# Reading a nanobody interface, one variant at a time

The target is a bacterial Rieske domain-containing protein, and the binder is a nanobody (VHH). Each variant below is built on the parent sequence, the best design so far. Structures and outcomes alike are computed, not measured: each effect comes from comparing how a structure prediction model scores the modelled interfaces. Whether any of these designs really binds is unknown.

Target sequence: MKWLTEAAVILCQHEIGVVKLTPVQQDLVTIGHVKVLVEHDPELKPIAGCPNSGATIKPCMLTQKVEVGYSDFLRIDGQRICLDTVTGLTDGTPPGLVKYTVHAPGQELVTEVS

Starting nanobody: QVQLQESGGGLVQAGGSLRLSCAASGTPFRIAMDGWYRQAPGKQREWVAGITIDAPPQYADFVKGRFTISRDNAKNTVFLQMNSLKPEDTAVYYCNRQDTPSRYDEGPWGKGTQVTVSS

Predicted complex (target, then binder):
């Protein structure tokens, strides 16, 4: 499992909507000059470009709560590190069924083995 | 918590314009998204437009460049400029704000403002 940075690619389940991850809440730890994502950083972030829309269909526009994907072992300033297993729901139609997932972690140097 | 108050509705002839306002009280400093929705009698609520802090606004397909969402941060107010109105736009219009990670249908919702477009 790889640590996420602000350079990560996180997409909606429709695979075109892109999560805007900045700003992130910590600036102490970087990998290749990009900041590491910690607890709650993926939440309430804009999603741009989701094509899933229609008369009663709202596109993915916002990330909701992270359901899984925090490190059990490592923290930065008390906050758990985000891993490339991060996922949660978007605000897209149908409610409660549309997820966001990590497609690239934004760095290739740091791997957590559990 | 956050209370929302819509205004600016009314009766207008087809082709006319209205500007809806949504005033938010309680000033959450970090708003994730404001949105406009509408509901005609006997129909499901429809998403109309949304604006986030850090991304361009987005619109439902039936808007077709006729509506513009904007935000005045100093007044803590969101607007919906509606141009080229059609009778099909007749509905109660609601605003909604998301500032916590939750399901988007949970509110808060305002009382709405009636828009009636005559032919």
């Amino acid at each position: 499992m790889k640590w996420l940075t602000e350079a990560a690619v996180i997409l909606c389940q429709h695979e075109i909507g892109v999560v805007k991850l900045t700003p992130v809440q910590q600036d102490l730890v970087t990998i290749g000059h990009v900041k590491v994502l910690v607890e709650h950083d993926p939440e309430l972030k804009p999603i741009a470009g989701c094509p899933n829309s229609g008369a009663t269909i709202k596109p993915c526009m916002l990330t909701q709560k992270v359901e899984v994907g925090y490190s059990d072992f490592l923290r930065i300033d008390g906050q758990r590190i985000c891993l490339d297993t991060v996922t949660g729901l978007t605000d897209g139609t149908p409610p409660g069924l549309v997820k966001y997932t990590v497609h690239a972690p934004g760095q290739e140097l740091v791997t957590e083995v559990s | 918590q956050v209370q929302l108050q819509e205004s600016g509705g009314g009766l207008v002839q087809a082709g006319g314009s209205l500007r809806l306002s949504c005033a938010a009280s309680g000033t959450p400093f970090r708003i994730a998204m404001d949105g406009w929705y509408r509901q005609a009698p006997g129909k499901q609520r429809e998403w109309v437009a949304g604006i986030t802090i850090d991304a361009p606004p987005q619109y439902a397909d039936f808007v077709k460049g006729r509506f513009t969402i904007s935000r005045d941060n100093a007044k803590n107010t969101v607007f919906l400029q509606m141009n080229s109105l059609k009778p099909e736009d007749t509905a109660v219009y609601y605003c909604n704000r998301q500032d916590t990670p939750s399901r988007y249908d949970e509110g808060p919702w305002g009382k709405g403002t009636q828009v009636t477009v005559s032919s």

Residues are numbered sequentially along each chain, so nanobody numbers may differ from antibody schemes.

In the starting model, the nanobody sits on a group of target loops. From CDR1, A32 packs on target L44 and L62, and M33 on target M61. Framework W47 covers target K58, P59 and M61, while framework D61 hydrogen-bonds to target S53. In CDR2, T52 and A55 rest on target P46, D54 meets target K20, and Q58 packs on target M61. In CDR3, Q98 reaches target L62 and Q64, P101 packs on target E43, L44 and K65, the backbone of S102 bonds to target Q64, and Y104 lies against target D91 and P95.

## 1. Positions 55, 99 and 100

What does A55P + D99T + T100V do? In the starting design, A55 in CDR2 packs on target P46. D99 and T100 in CDR3 only graze target L44, with T100 also brushing target Q64.

Result: the variant ranks higher and becomes the parent sequence. P55 loses its steady contact, but neighbours I53 and D54 now pack on target P46, and Q98 adds target L44. V100 is less polar than threonine, which may suit the ground near L44, though the three mutations cannot be separated.

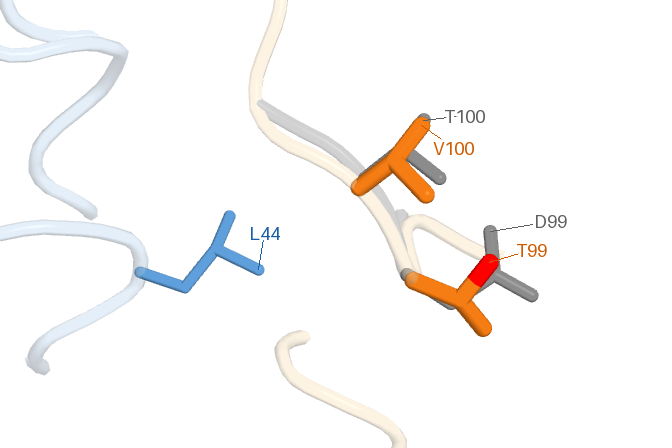
T100V and D99T beside target L44, with the old side chains gray, the new ones orange and the target residue blue. Each close-up shows one of several predicted models, with close polar atoms joined by dashes; the text follows the consensus of the predictions, so the two can differ.

## 2. Positions 33, 103 and 105

Can the parent sequence take M33V + R103K + D105Y? M33 in CDR1 packs on target M61 and L62. R103 in CDR3 forms a salt bridge with target E67, and D105 has no steady partner.

Result: the predicted effect is strongly negative, and the parent sequence stays. The model finds no reliable placement, so new contacts cannot be read. Valine is smaller than methionine and may fill less of the space by M61 and L62.

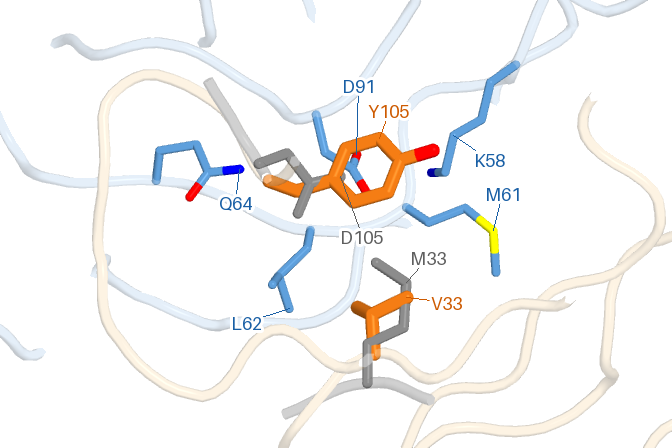
M33V and D105Y, with target K58, M61, L62, Q64 and D91.

## 3. Positions 32, 100 and 105

How does A32L + V100S + D105E fare? A32 in CDR1 packs on target L44 and L62, V100 lightly touches target L44 and Q64, and D105 has no steady contact.

Result: this variant is far inferior by the score, so the parent sequence is unchanged. Again the pose is too uncertain to interpret. One possibility is that leucine is too bulky where small A32 sits close to the target.

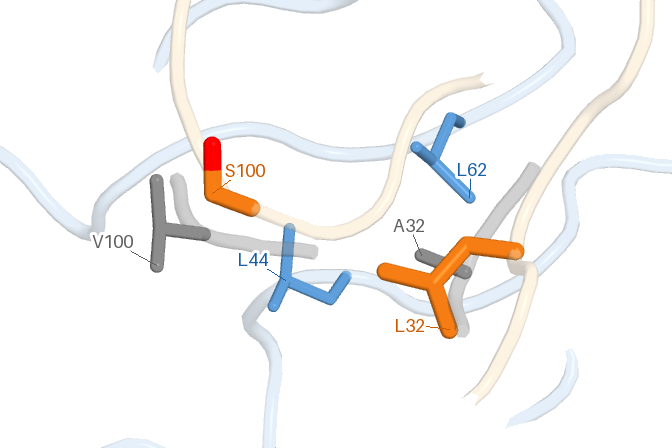
A32L and V100S, with target L44 and L62.

## 4. Positions 100, 101 and 102

What if three neighbours in CDR3 change at once, as V100P + P101T + S102I? V100 skims target L44 and Q64, P101 packs on target E43, L44 and K65, and the backbone of S102 hydrogen-bonds to target Q64.

Result: predicted affinity decreases sharply, and the parent sequence is kept. No trustworthy pose emerges. The variant alters a stretch that carries several contacts, but which mutation matters most is not shown.

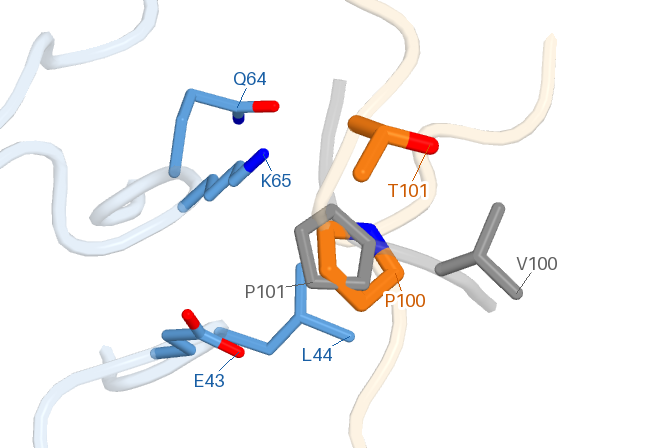
P101T and V100P, with target E43, L44, Q64 and K65.

## 5. Positions 50, 51 and 103

Does G50R + I51L + R103V improve the fit? G50 and I51 in CDR2 make only slight contact with target M61, while R103 holds its salt bridge with target E67.

Result: the variant ranks lower and is not carried forward. The nanobody adopts a different pose, in which R50 pairs with target E15 and hydrogen-bonds to target H103. L51 has no steady contact, and the backbone of V103 bonds to target K20. Uncharged valine cannot replace the salt bridge to E67, a likely part of the cost.

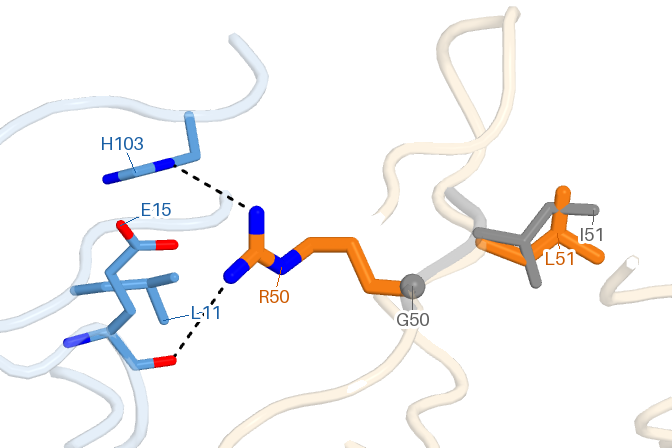
G50R and I51L, with target L11, E15 and H103 and the old binder laid onto the new pose.

## 6. Positions 53, 101 and 103

Would I53R + P101Q + R103G be tolerated? In the parent sequence, I53 in CDR2 packs on target P46, P101 on target E43, L44 and K65, and R103 pairs with target E67.

Result: the mutations are expected to hurt, and the parent sequence remains. The pose shifts. R53 now lies near target K45, Q101 has no steady contact, and G103 merely grazes target L44. Y104 gains contacts with target E43 and L44, but A32 and Q98 lose packing. Placing R53 near K45 sets two positive charges close together, a plausible penalty.

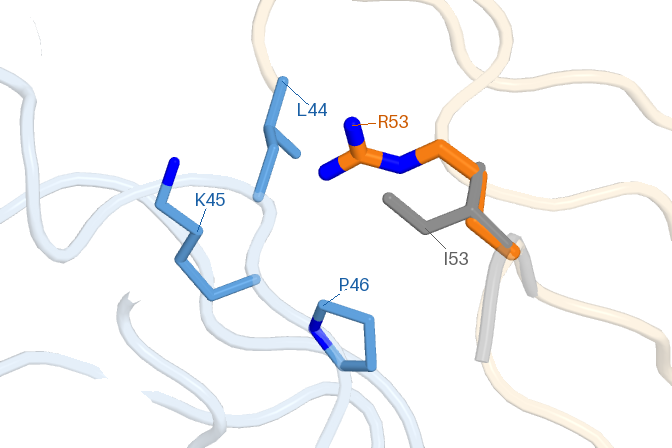
I53R, with target L44, K45 and P46.

## 7. Positions 30, 52 and 101

What follows from R30N + T52I + P101A? R30 in CDR1 has no steady contact, T52 in CDR2 packs on target P46 and M61, and P101 covers target E43, L44 and K65.

Result: the variant ranks much lower, and the parent sequence stands. The model cannot settle on a pose. Alanine is smaller than proline and may cover less of the E43, L44 and K65 patch, but the other two mutations could contribute as much.

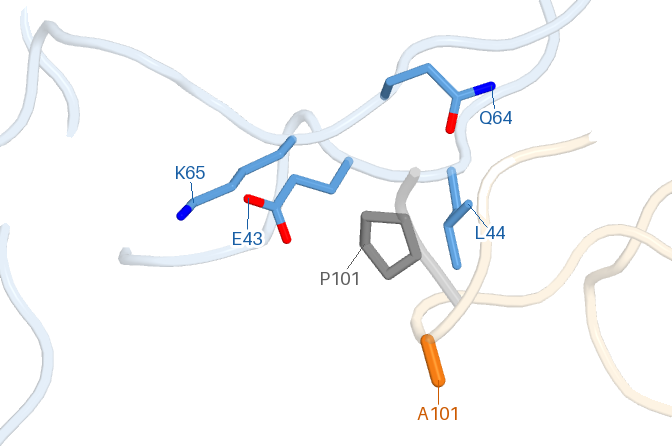
P101A laid onto the earlier design's pose, with target E43, L44, Q64 and K65.

## 8. Positions 58, 98 and 105

What do two arginines and a longer acid do, as Q58R + Q98R + D105E? Q58 in CDR2 packs on target M61. Q98 in CDR3 packs on target L44 and L62 and hydrogen-bonds to target Q64. D105 touches nothing steadily.

Result: the variant is superior by the score and becomes the new parent sequence. R58 packs on target P59 and M61 and hydrogen-bonds to the backbone of target C50. R98 keeps only target L62, E105 lightly touches target K58, Q64 and D91, and the S102 backbone bond to Q64 is lost. The longer, charged R58 probably helps by reaching more of the target, but its share is not isolated.

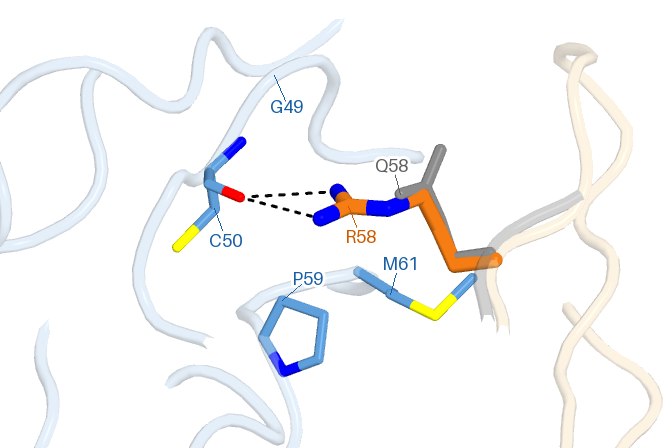
Q58R, with target G49, C50, P59 and M61.

## 9. Positions 100, 104 and 105

Can the end of CDR3 accept V100S + Y104K + E105F? V100 grazes target L44, the backbone of Y104 hydrogen-bonds to target Q64, and E105 lightly touches target K58, Q64 and D91.

Result: predicted affinity decreases, and the parent sequence stays in place. S100 still grazes L44, but K104 and F105 have no steady partners. F105 also gives up the negative charge near target K58, which may count against it.

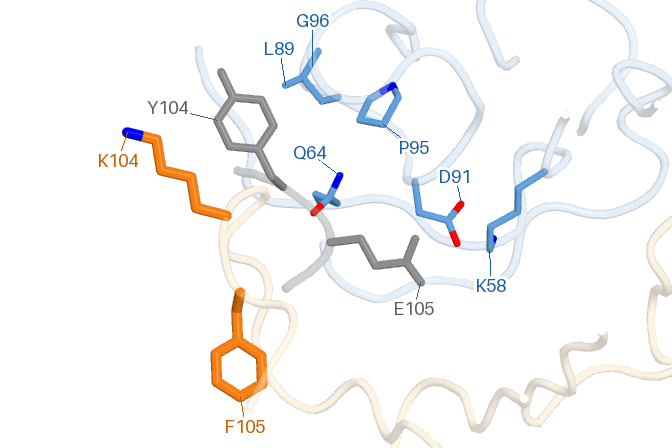
Y104K and E105F, with target K58, Q64, L89, D91, P95 and G96.

## 10. Positions 58, 102 and 103

What happens with R58Q + S102H + R103P? R58 packs on target P59 and M61 and bonds to the backbone of target C50. S102 hydrogen-bonds to target Q64 and pairs backbone to backbone with target K65. R103 forms a salt bridge with target E67.

Result: the predicted effect is strongly negative, so nothing carries forward. Q58 keeps only M61, H102 just grazes target L44, and P103 packs on L44. V100 gains packing there, but P101 loses all of its own. Proline has no charge to offer E67, a likely part of the loss.

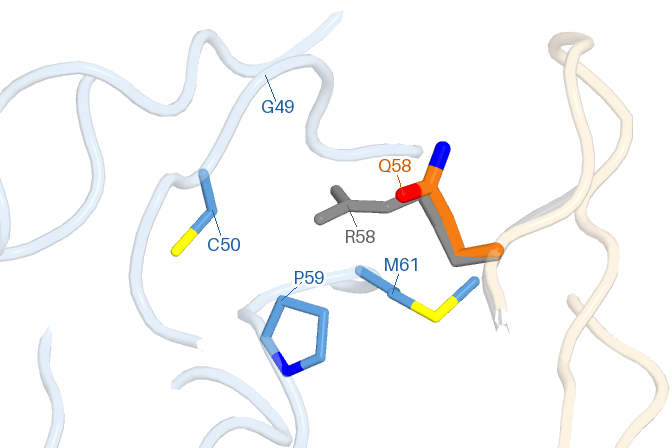
R58Q, with target G49, C50, P59 and M61.

## 11. Positions 33, 98 and 101

Is M33F + R98Q + P101D a good exchange? M33 packs on target M61 and L62, R98 on target L62, and P101 on target E43, L44 and K65.

Result: the variant ranks lower, and the parent sequence is retained. F33 packs on target K58 and M61, and Q98 regains a hydrogen bond to target Q64. However, D101 has no steady contact, A32 loses target L44, and D54 loses its salt bridge with target K20. The one recovered bond probably does not repay those losses.

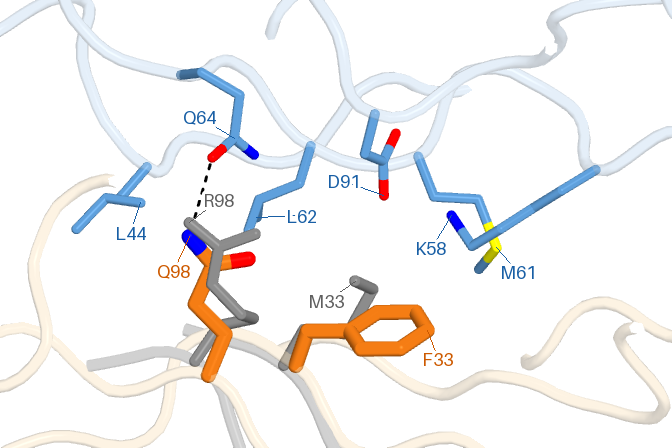
M33F and R98Q, with target L44, K58, M61, L62, Q64 and D91.

## 12. Positions 33, 51 and 54

How does M33L + I51P + D54G compare? M33 packs on target M61 and L62, I51 barely meets target M61, and D54 packs on target K20 and P46 while forming a salt bridge with K20.

Result: it is far inferior by the score, and the parent sequence is unchanged. The predicted pose is not dependable. Glycine has no side chain to pair with K20, which may explain part of the drop.

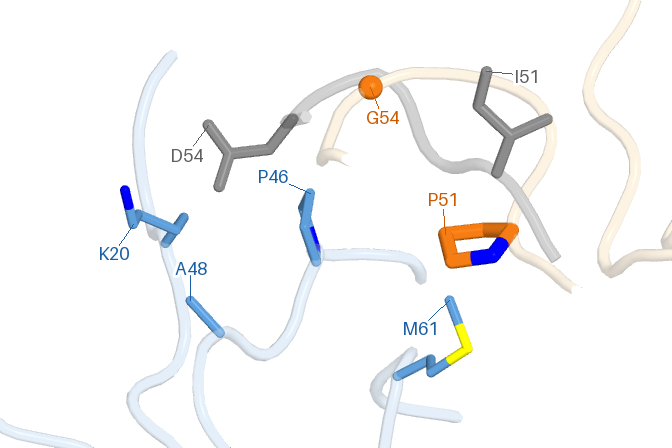
D54G and I51P laid onto the earlier design's pose, with target K20, P46, A48 and M61.

## 13. Positions 50, 98 and 103

Could larger side chains help, as in G50L + R98W + R103Y? G50 makes slight contact with target M61, R98 packs on target L62, and R103 pairs with target E67.

Result: these mutations are expected to hurt badly, and the parent sequence holds. The binding arrangement is left unresolved. Tyrosine lacks arginine's positive charge, so the attraction to E67 is probably lost.

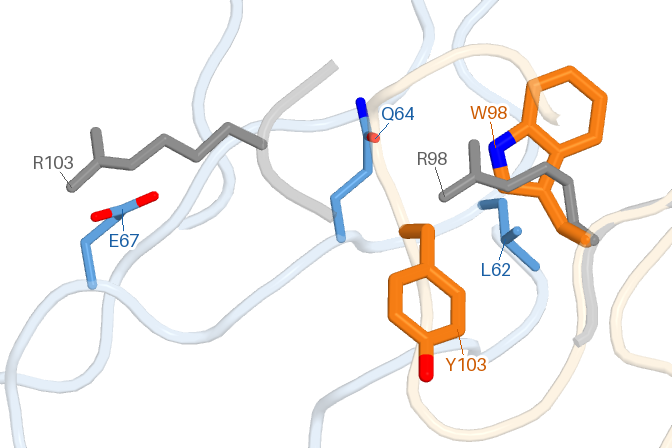
R103Y and R98W laid onto the earlier design's pose, with target L62, Q64 and E67.

## 14. Positions 98, 99 and 105

What does R98N + T99V + E105A change? R98 packs on target L62, T99 skims target L44, and E105 lightly touches target K58, Q64 and D91.

Result: the variant ranks far lower and is set aside. No clear pose is available. Asparagine is much shorter than arginine and may not cover L62, although this is only one of three candidate causes.

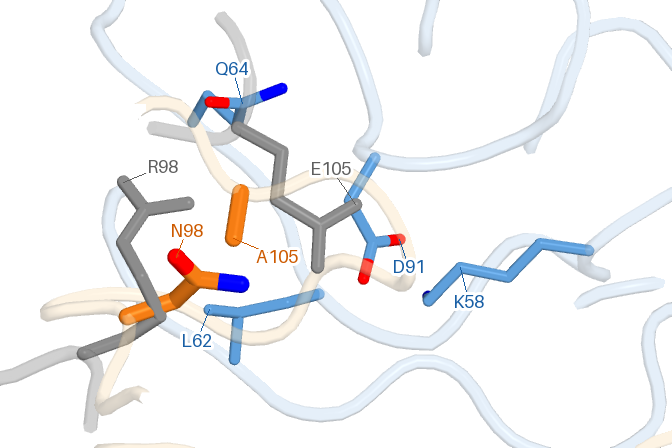
E105A and R98N laid onto the earlier design's pose, with target K58, L62, Q64 and D91.

## 15. Positions 58, 99 and 100

Does R58Q + T99D + V100S matter? R58 packs on target P59 and M61 and bonds to the backbone of target C50, while T99 and V100 only graze target L44.

Result: the variant scores level with the parent sequence, which is kept. Q58 retains M61 but loses P59 and the C50 bond; D99 and S100 still graze L44. The contacts do not explain why those losses carry no visible cost.

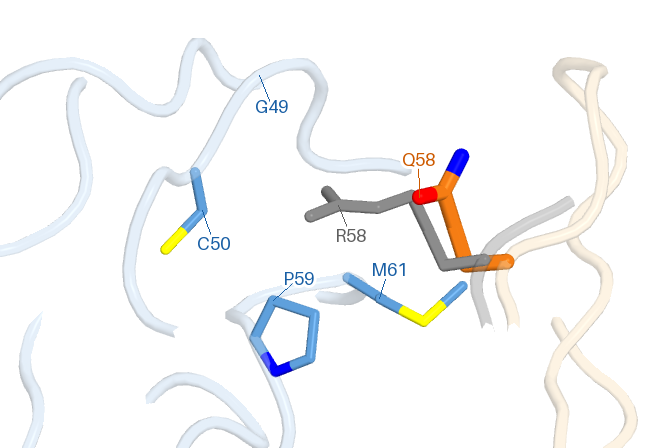
R58Q, with target G49, C50, P59 and M61.

## 16. Positions 100, 101 and 103

What is the effect of V100A + P101E + R103P? V100 grazes target L44, P101 packs on target E43, L44 and K65, and R103 forms its salt bridge with target E67.

Result: predicted affinity decreases greatly, and the parent sequence remains. A100 still skims L44, E101 has no steady contact, and P103 packs on L44 instead of pairing with E67. Losing that charge pair is a likely contributor.

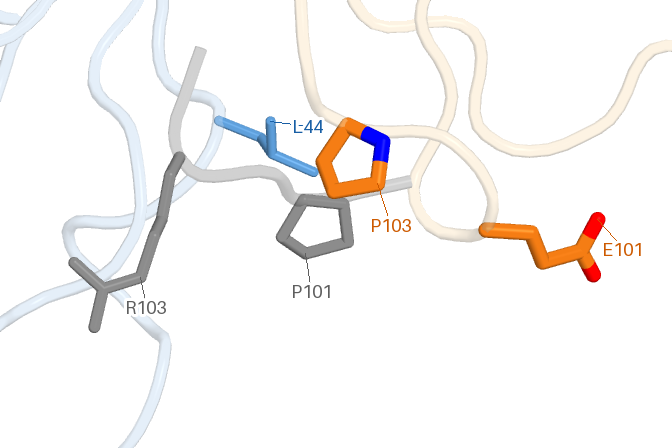
R103P and P101E, with target L44 and the old binder laid onto the new pose.

## 17. Positions 30, 54 and 103

Can R30A + D54Y + R103K work? R30 lies near target K45, a like charge. D54 packs on target K20 and P46 and pairs with K20, while R103 pairs with target E67.

Result: the variant ranks far lower, so the parent sequence stays. A30 removes the like charge but makes no steady contact. Y54 still packs on K20 and P46, and K103 only brushes target Q64 and L89. Both salt bridges are gone, which probably outweighs any relief near K45.

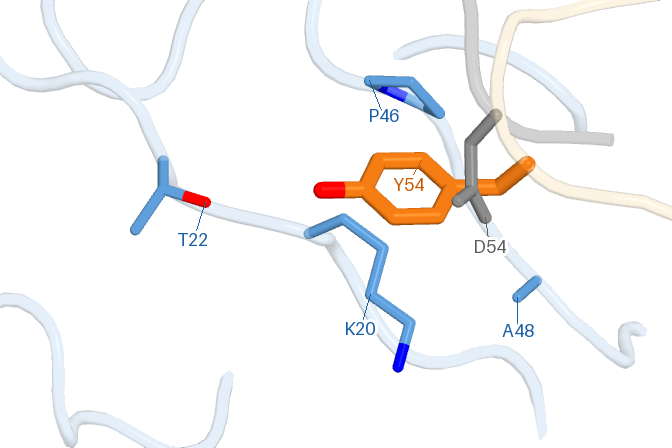
D54Y, with target K20, T22, P46 and A48.

## 18. Positions 28, 52 and 58

What if side chains are trimmed in CDR2, as P28I + T52A + R58A? P28 in CDR1 has no steady contact, T52 packs on target P46, and R58 packs on target P59 and M61 and bonds to the backbone of target C50.

Result: the predicted effect is strongly negative, and the parent sequence is kept. The model offers no firm pose. Alanine is too short to reach as R58 does, a possible part of the cost.

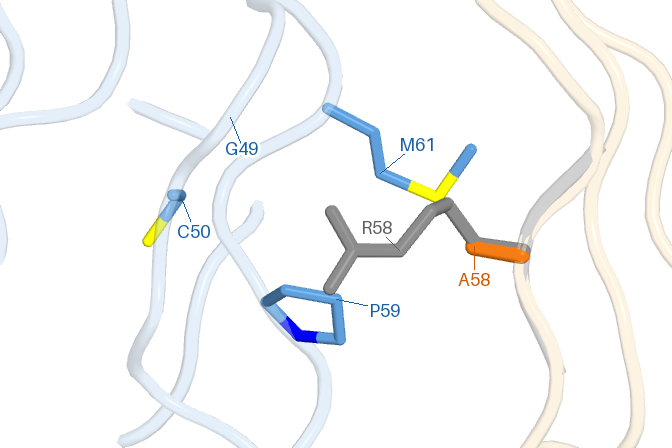
R58A, with target G49, C50, P59 and M61.

## The best design

The overall best is the variant from trial 8. It carries A55P, Q58R, Q98R, D99T, T100V and D105E, and ranks far higher than the starting design. Its modelled interface is only moderately confident.

Final nanobody: QVQLQESGGGLVQAGGSLRLSCAASGTPFRIAMDGWYRQAPGKQREWVAGITIDPPPRYADFVKGRFTISRDNAKNTVFLQMNSLKPEDTAVYYCNRRTVPSRYEEGPWGKGTQVTVSS

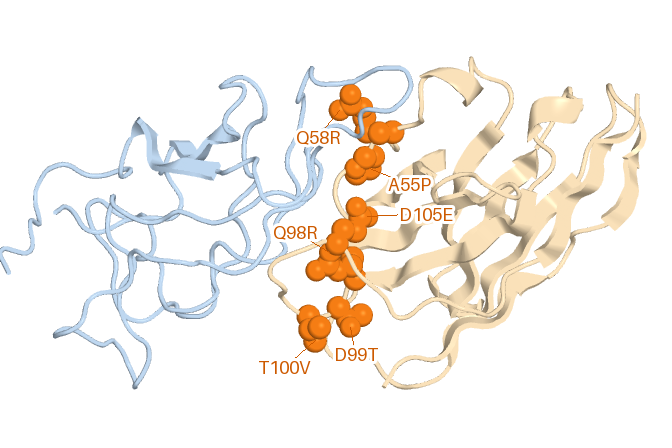
The whole final complex, with the target pale blue, the binder pale orange and the side chains that differ from the start as orange spheres.

## What this target wants from a binder

The predictions favor a compact, mostly nonpolar core framed by charge pairs. A small A32 and a flexible M33 sit over target L44, M61 and L62; leucine at 32, and valine, phenylalanine or leucine at 33, all appear in lower-ranking variants. W47 supports this core but is never tested.

At the edges, opposite charges look valuable. D54 faces target K20, and R103 faces target E67. Every variant that changes either ranks lower, even when lysine keeps the charge at 103. An added positive charge near target K45, as with I53R, is best avoided.

P101 looks worth keeping: threonine, glutamine, alanine, aspartate and glutamate all come with lower ranks. T52 and S102 also seem best left alone, on thinner evidence.

Other positions are more forgiving or less clear. R58 and R98 arrive together in a higher-ranking variant, yet R58Q also appears in one that scores level. Positions 99 and 100 tolerate polar replacements in that same variant. Because mutations always come in threes, these are leads to test one at a time, not settled rules.